Antibody substitutions against a bacterial PadR regulator

The target is PadR, a bacterial transcriptional regulator of the PadR family.

Target sequence: MIVENTQTQMRKGILEYCILSIIAKGETYASDIIAELKKAQLLVVEGTLYPLLTRLKNNGLLTYNWVESTSGPPRKYYILADEGKKVLEQLDKTWTELEFAVHTAIGNRNKPDEPEANNEKNQPEI

Starting antibody Fv, with the heavy chain (HC) and light chain (LC) each numbered sequentially: VH: EVQLQESGAELMKPGASVKISCKATGYSFTESMMEWIKQRPGHSLEWIGEIEPLFGEAYYNEKVKGKVTFTADASSNTAYMQLSSLTSEDSAVYYCARSEDFFGYWGQGTTLTVSS VL: DIELTQSPATLSVTPGDSVSLSCRASQSSNSPVHWYQQKSHESPRLLIKYTSILESGIPSRFSGSGSGTDFTLSINSVETEDFGVYFCQQEYKNSYTFGGGTKLDIK

The two are predicted to dock like this:
Amino acid sequence: MIVENTQTQMRKGILEYCILSIIAKGETYASDIIAELKKAQLLVVEGTLYPLLTRLKNNGLLTYNWVESTSGPPRKYYILADEGKKVLEQLDKTWTELEFAVHTAIGNRNKPDEPEANNEKNQPEI
Amino acid sequence: EVQLQESGAELMKPGASVKISCKATGYSFTESMMEWIKQRPGHSLEWIGEIEPLFGEAYYNEKVKGKVTFTADASSNTAYMQLSSLTSEDSAVYYCARSEDFFGYWGQGTTLTVSS
Amino acid sequence: DIELTQSPATLSVTPGDSVSLSCRASQSSNSPVHWYQQKSHESPRLLIKYTSILESGIPSRFSGSGSGTDFTLSINSVETEDFGVYFCQQEYKNSYTFGGGTKLDIK
């Protein structure tokens, strides 16, 4: 298995989930979405975002309106469609389950050093 | 420099299938949608559809439903369009194009002639 | 569905003339219009993007304007290399539509 192919497949699904989450929070221009993804260290190339946004739009998960600009080209203002909101809710659950399952499967591959603390919290981080 | 190189002209009989290729160089293949456009002699440009190259998902103009199939091979930076059940109505020049909000880069076109 | 109607179908001019080519959308979509030039036996070439922004490498004698349903490509002082067919294009609801084209002929 080629490591690069595996990394690409893992990141692609996560990126779309993060994009839907960012738009749901109110980060609606492509520049804002890029800024949030860069802050999370998930995406560094602006060109990679366009096909992902187009795929989400073509699948009915988001739409956009054109907003005029006084100093440049008009900009797309992205909005979650109703189906996008439903998918995001499902992805929140899937992510919680996957993150927990992966941590359970991986465990601590280092030697145990100390007794394990009682941890009742089970929330994914994005 | 961005270049889109299409496969050569095709002469086909009615009822056959043909596969046209578009090889991209000068950019990362998975960073742009690939579009397909048809132009019959003396007619305007007609958008056929697009393929998203990272997931390999294709989206088609409703007018061509069942006529075309798009695929992409990221390892060779090549997009493909297959046309099936050819008729004389399919005789045209077929362009691939790289898109964002507009079609900034075009292939040279592939001429398809369907004649008995 | 949106239709783009270009007029006139053919425009014959003398080099040095200034011309305007019309593109009218069947409904307003708030989407920008893009313009392409196609010379005989060549692929289309992008001229104007986002209604009014000149593509890099395109001469400044080309300009674009418009909004709503009415869009215009203008060529100030037409040159002999400008003859060919001009297409407008707009994206609407996951589809791309081209106008029928305007042929610019030298008189």

All structures here are computed, so every effect on binding is a prediction and not a measurement.

What happens with HC Ser99His? The serine, in CDR-H3, only grazes the target's Tyr50. Predicted affinity falls sharply, and the starting sequence remains the working design. The mutant cannot be placed on the target with any confidence, leaving no contacts to interpret. A rigid ring may be hard to fit at this point in the loop.

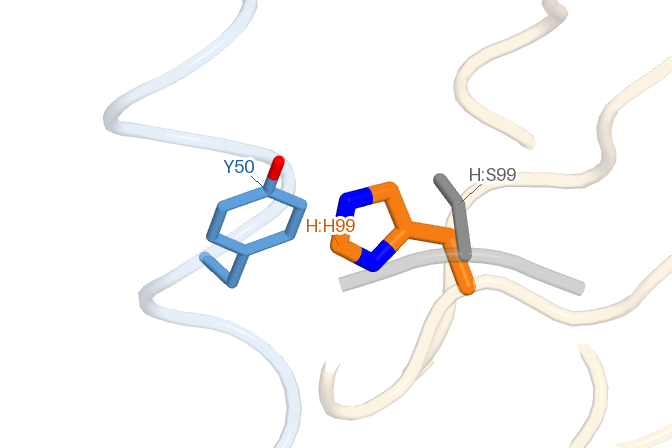
HC Ser99His near target Tyr50, with the old side chain in gray, the new one in orange and the target in blue. Only one of the repeated predictions is pictured each time, with dashes for its possible hydrogen bonds; the text counts only contacts that most of the models share.

How does HC Glu100Gln fare? This CDR-H3 glutamate lies against target Tyr50 and hydrogen bonds to it through the backbone. Predicted affinity hardly moves, and the substitution is not kept. Glutamine preserves both interactions, which suggests that neither depends on the negative charge.

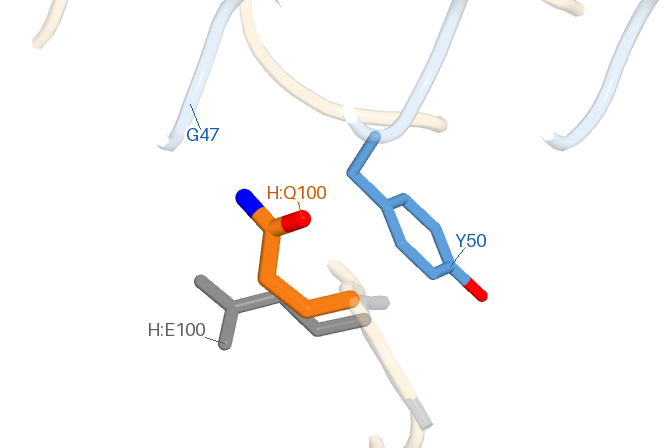
HC Glu100Gln with target Gly47 and Tyr50.

What does HC Ser32Ala do? The serine sits in CDR-H1, just within reach of Pro51 on a target helix. The substitution is predicted to boost binding, and the mutant becomes the working design. Alanine touches Pro51 just as lightly, so the contacts do not explain the gain. Removing the hydroxyl might help the loop settle.

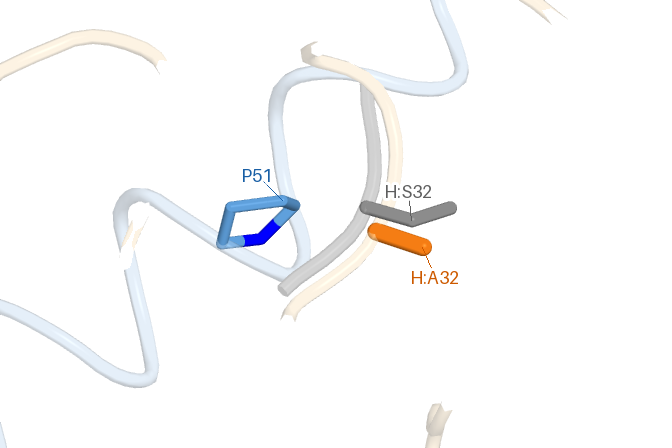
HC Ser32Ala beside target Pro51.

What is the effect of LC Tyr50Ser? This CDR-L2 tyrosine rests against the target's Trp66, on a strand, and Pro73 and Pro74, in a loop. The change is predicted to be very harmful and is dropped. Serine reaches only Pro73. Elsewhere HC Glu57 gains contact with target Arg55, but HC Tyr59 loses its hydrogen bond to target Asn59 and LC Glu91 its salt bridge to target Lys57. Tryptophan and proline offer good surfaces for an aromatic ring, and a small polar group probably cannot stand in for one.

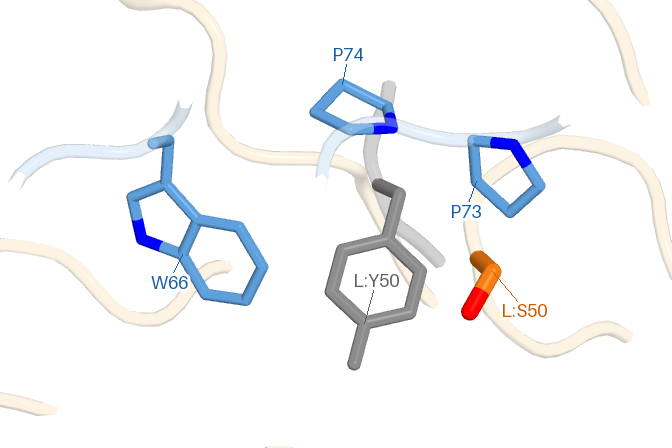
LC Tyr50Ser with target Trp66, Pro73 and Pro74.

What comes of HC Glu31Gly, which replaces a CDR-H1 glutamate lying against target Gly47? It is predicted to be harmless but brings no clear gain, so the glutamate stays. Glycine merely brushes the target's Gly47, Thr48 and Pro51. The original side chain apparently contributes little.

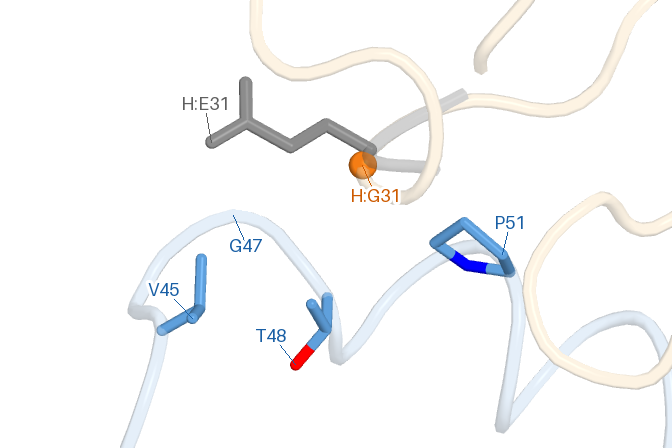
HC Glu31Gly with target Val45, Gly47, Thr48 and Pro51.

How does the interface respond to LC Tyr50Trp, a larger ring in place of the tyrosine on target Trp66, Pro73 and Pro74? Predicted affinity falls, and the working design keeps its tyrosine. Tryptophan still meets all three residues. HC Glu57 and LC Asn94 pick up contacts with target Arg55 and Lys57, respectively, while HC Phe55 loses touch with target Glu16. The local contacts offer no clear explanation, though the bigger ring may shift how the antibody sits.

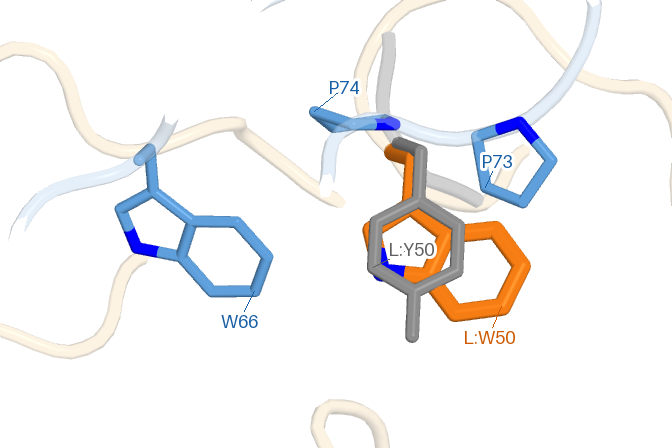
LC Tyr50Trp with target Trp66, Pro73 and Pro74.

And LC Pro32Ala? The proline, in CDR-L1, presses against target Trp66. The substitution is predicted to diminish binding severely and is set aside. No reliable binding arrangement emerges for this mutant. Proline both restrains a backbone and presents a nonpolar ring, so alanine may cost the loop its shape as well as its fit against the tryptophan.

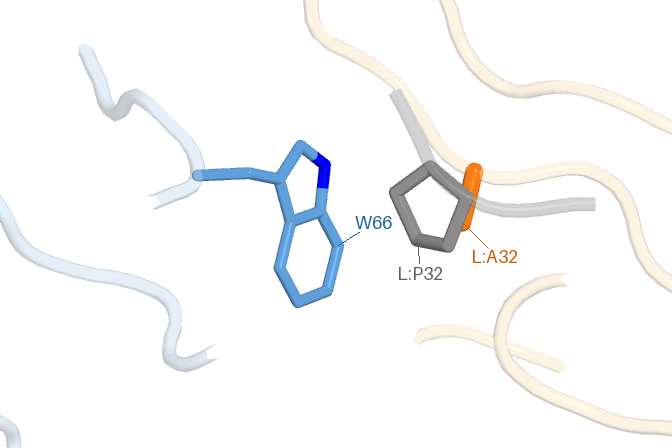
LC Pro32Ala beside target Trp66.

What about HC Ser99Lys, at the CDR-H3 serine that grazes target Tyr50? Predicted affinity is about level, and the serine is retained. Lysine forms a hydrogen bond to that tyrosine, while HC Tyr59 loses contact with target Arg55. Since a long side chain is tolerated, the trouble with histidine probably lies in its shape more than its size. A new hydrogen bond also need not bring a net gain.

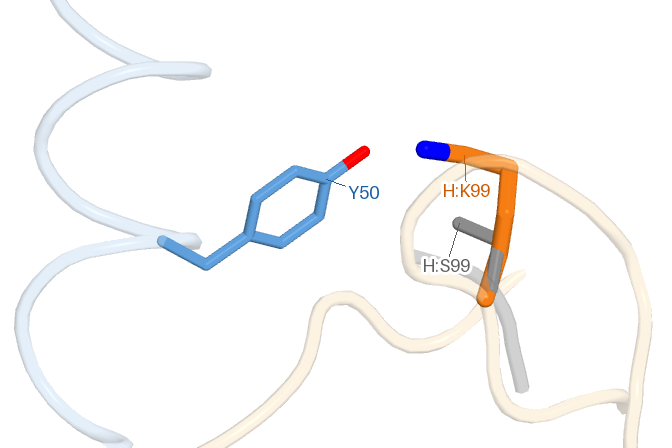
HC Ser99Lys near target Tyr50.

What follows from HC Asp101Gly? This CDR-H3 aspartate sits against target Trp66 and forms a salt bridge with target Lys76 on a strand. The substitution is predicted to be harmful and is not carried forward. Glycine gives up both interactions and makes a backbone hydrogen bond to target Tyr50, which HC Glu100 no longer engages. LC Asn30 also loses its hydrogen bond to the backbone of target Trp66. LC Glu91 takes up a salt bridge with Lys76, but this rearrangement seems a poor substitute for the aspartate.

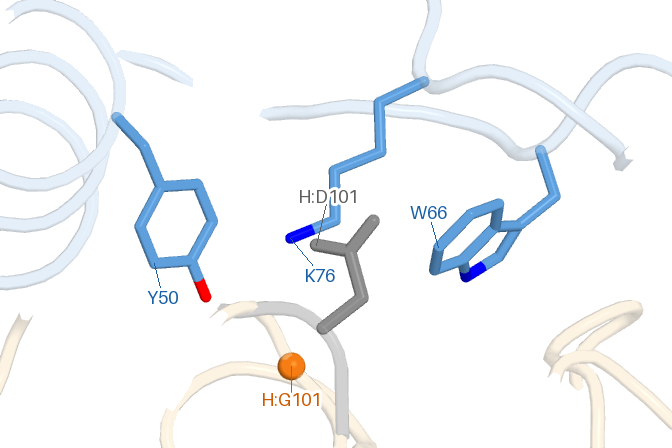
HC Asp101Gly with target Tyr50, Trp66 and Lys76.

Where does HC Asp101Trp lead, replacing the same partner of target Trp66 and Lys76 with an aromatic residue? Predicted affinity falls steeply, and the aspartate stays. The modeled complex is too uncertain for its contacts to be read. Both glycine and tryptophan remove the charge that pairs with the lysine, and tryptophan may also crowd the site, which would account for its larger penalty.

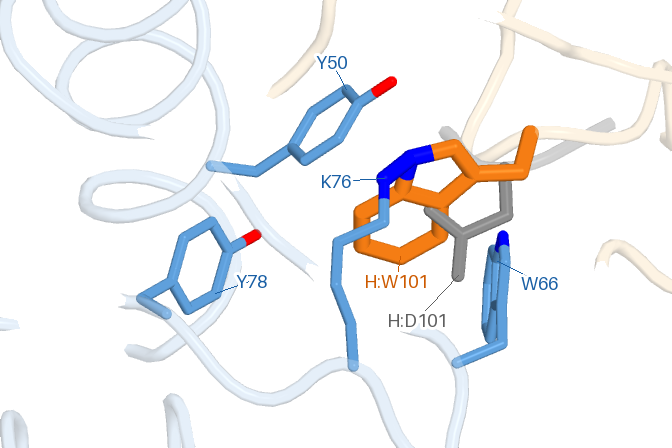
HC Asp101Trp with target Tyr50, Trp66, Lys76 and Tyr78.

What does LC Tyr50Asp do where the tyrosine covers target Trp66, Pro73 and Pro74? It is predicted to diminish binding greatly, so the working design is unchanged. Like serine, aspartate reaches only Pro73. The hydrogen bonds from HC Tyr59 to target Asn59 and from LC Asn30 to target Trp66 disappear, as does the salt bridge from LC Glu91 to target Lys57. A carboxylate is costly to strip of water, and this largely nonpolar patch likely offers little in return.

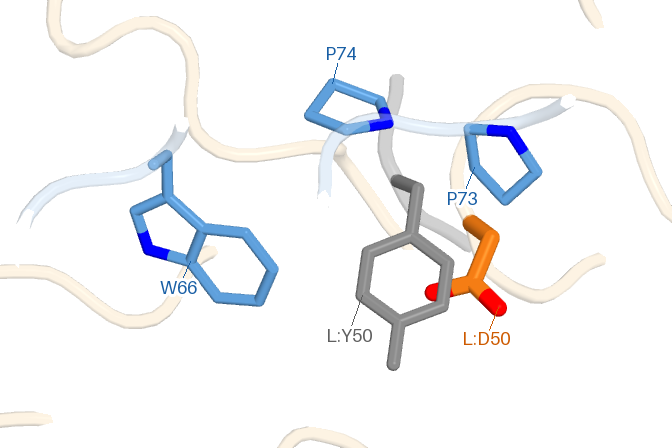
LC Tyr50Asp with target Trp66, Pro73 and Pro74.

How does LC Ser31Leu turn out? The serine is in CDR-L1 and makes only glancing contact with target Trp66. Predicted affinity falls by a wide margin, and the mutant is discarded. Leucine skims target Tyr64 and Trp66 without settling against either. These light contacts do not explain so large a loss, but a bulky group unable to hydrogen bond may be a poor match for the spot.

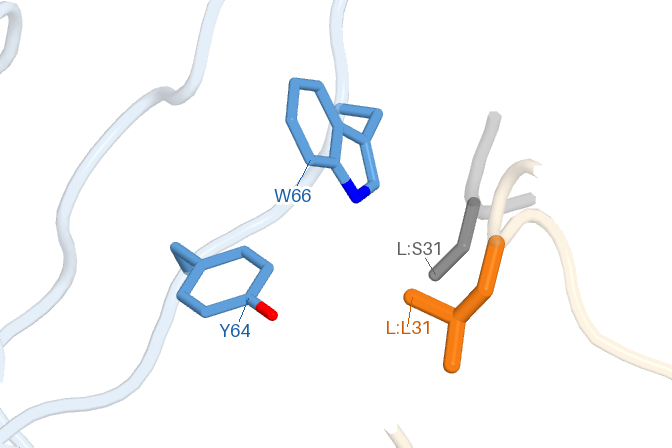
LC Ser31Leu with target Tyr64 and Trp66.

What if LC Tyr50Gly removes the side chain that lies on target Trp66, Pro73 and Pro74? This is predicted to be harmful, though less so than serine or aspartate, and it is not kept. Glycine only just reaches the two prolines. HC Glu57, HC Asp101 and LC Asn94 gain contacts with target Arg55, Tyr50 and Lys57, respectively. HC Tyr59 lets go of target Arg55 and Asn59, and HC Glu100 loses its backbone hydrogen bond. Taken together, the variants suggest that tyrosine fits this patch best, and that a short polar side chain suits it less than an empty space.

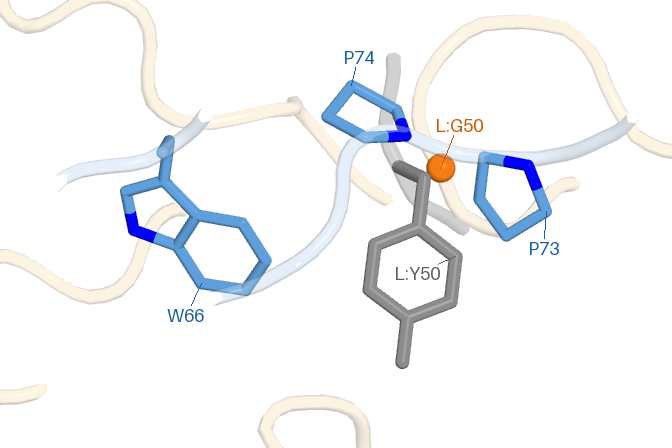
LC Tyr50Gly with target Trp66, Pro73 and Pro74.

What is the result of HC Glu50Tyr? This CDR-H2 glutamate hydrogen bonds to Asn58 on a target helix. The substitution is predicted to diminish binding, and the glutamate remains. Tyrosine also bonds to Asn58 and adds contact with target Thr54, while HC Glu57 gains contact with target Arg55. However, HC Glu52 and HC Tyr59 come away from Arg55, and HC Phe55 from target Glu16. The ring plausibly makes room for itself at its neighbors' expense.

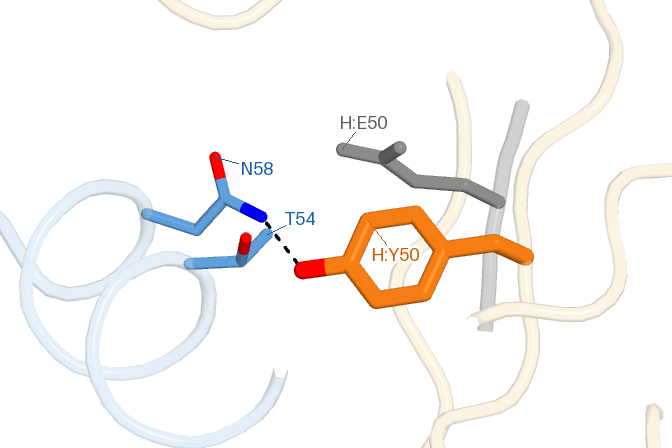
HC Glu50Tyr with target Thr54 and Asn58.

What does HC Phe55Tyr change? The phenylalanine, in CDR-H2, nestles among the target's helical residues Lys12, Glu16, Leu52 and Arg55. Predicted affinity is essentially unchanged, and phenylalanine is retained. Tyrosine holds on to Lys12, Leu52 and Arg55 but not Glu16. The shared ring probably does the work, lying against the leucine and the hydrocarbon stems of the lysine and arginine.

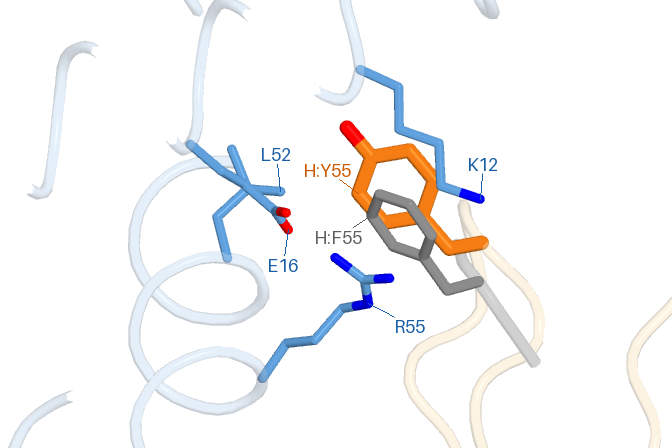
HC Phe55Tyr with target Lys12, Glu16, Leu52 and Arg55.

What happens with LC Ser31Asp, at the CDR-L1 serine on the fringe of target Trp66? Predicted affinity rises, and the substitution joins HC Ser32Ala in the working design. Aspartate hydrogen bonds to target Tyr64 and Trp66 and lies against the tryptophan, while LC Asn30 gives up its bond to the Trp66 backbone. Both aromatic side chains can donate a hydrogen bond, which may explain why a compact acceptor suits this position and leucine does not.

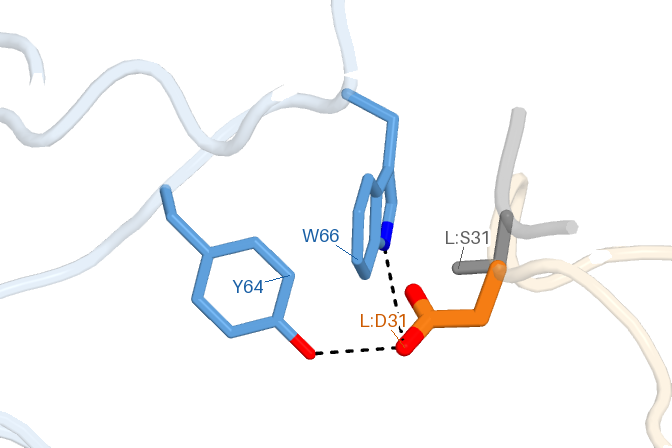
LC Ser31Asp with target Tyr64 and Trp66.

How does HC Tyr59Phe fare? This CDR-H2 tyrosine lies along target Arg55 and Asn58 and hydrogen bonds to target Asn59. The substitution is predicted to be helpful and enters the working design. Phenylalanine rests against all three residues, and HC Glu57 now supplies a hydrogen bond to Asn59. The ring appears to be the useful part, with a neighbor able to take over the hydroxyl's role.

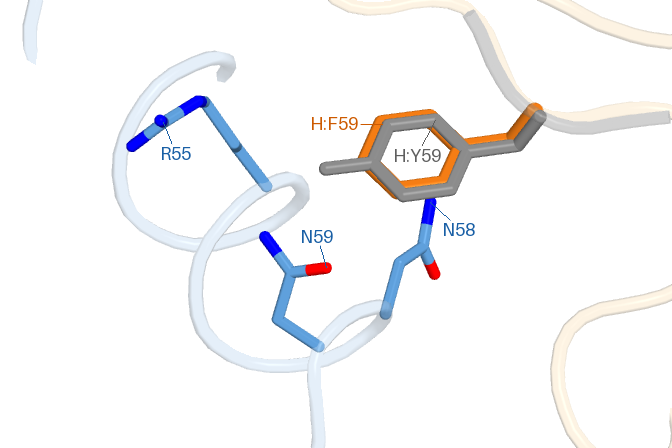
HC Tyr59Phe with target Arg55, Asn58 and Asn59.

The best design overall carries HC Ser32Ala, LC Ser31Asp and HC Tyr59Phe. Its predicted affinity is far above that of the starting antibody, and its interface is modeled with confidence. In that model, LC Asp31 keeps its hydrogen bond to target Tyr64 but not the one to Trp66.

Final sequence: VH: EVQLQESGAELMKPGASVKISCKATGYSFTEAMMEWIKQRPGHSLEWIGEIEPLFGEAFYNEKVKGKVTFTADASSNTAYMQLSSLTSEDSAVYYCARSEDFFGYWGQGTTLTVSS VL: DIELTQSPATLSVTPGDSVSLSCRASQSSNDPVHWYQQKSHESPRLLIKYTSILESGIPSRFSGSGSGTDFTLSINSVETEDFGVYFCQQEYKNSYTFGGGTKLDIK

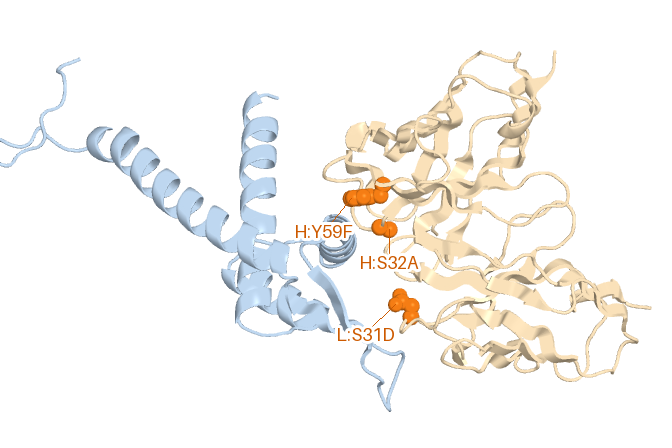
The whole final complex, with the target in pale blue, the antibody in pale orange and the side chains that differ from the start as orange spheres.

So what does PadR want from a binder? Around its Trp66, the predictions favor tyrosine at LC 50 to span the tryptophan and the Pro73 and Pro74 loop, proline at LC 32, and aspartate at HC 101 to pair with target Lys76. They also favor a compact hydrogen bond acceptor, aspartate, at LC 31 facing target Tyr64. LC Glu91 and LC Asn94 engage target Lys57 in the model, though neither is tested by substitution.

On the target's helices, the predictions favor aromatic rings at HC 55 and HC 59, with phenylalanine preferred to tyrosine at HC 59. Glutamate at HC 50 serves target Asn58, and the untested HC Glu57 pairs with target Arg55 and Asn59. Alanine is preferred to serine at HC 32, while HC 31 and HC 100 tolerate the substitutions tried.

The predictions argue against short polar residues at LC 50, against losing the proline at LC 32 or the acid at HC 101, and against leucine at LC 31. They also disfavor new or larger rings at HC 50, HC 99, HC 101 and LC 50. In these models, a side chain that fits without disturbing its neighbors tends to do better than one that simply offers more surface.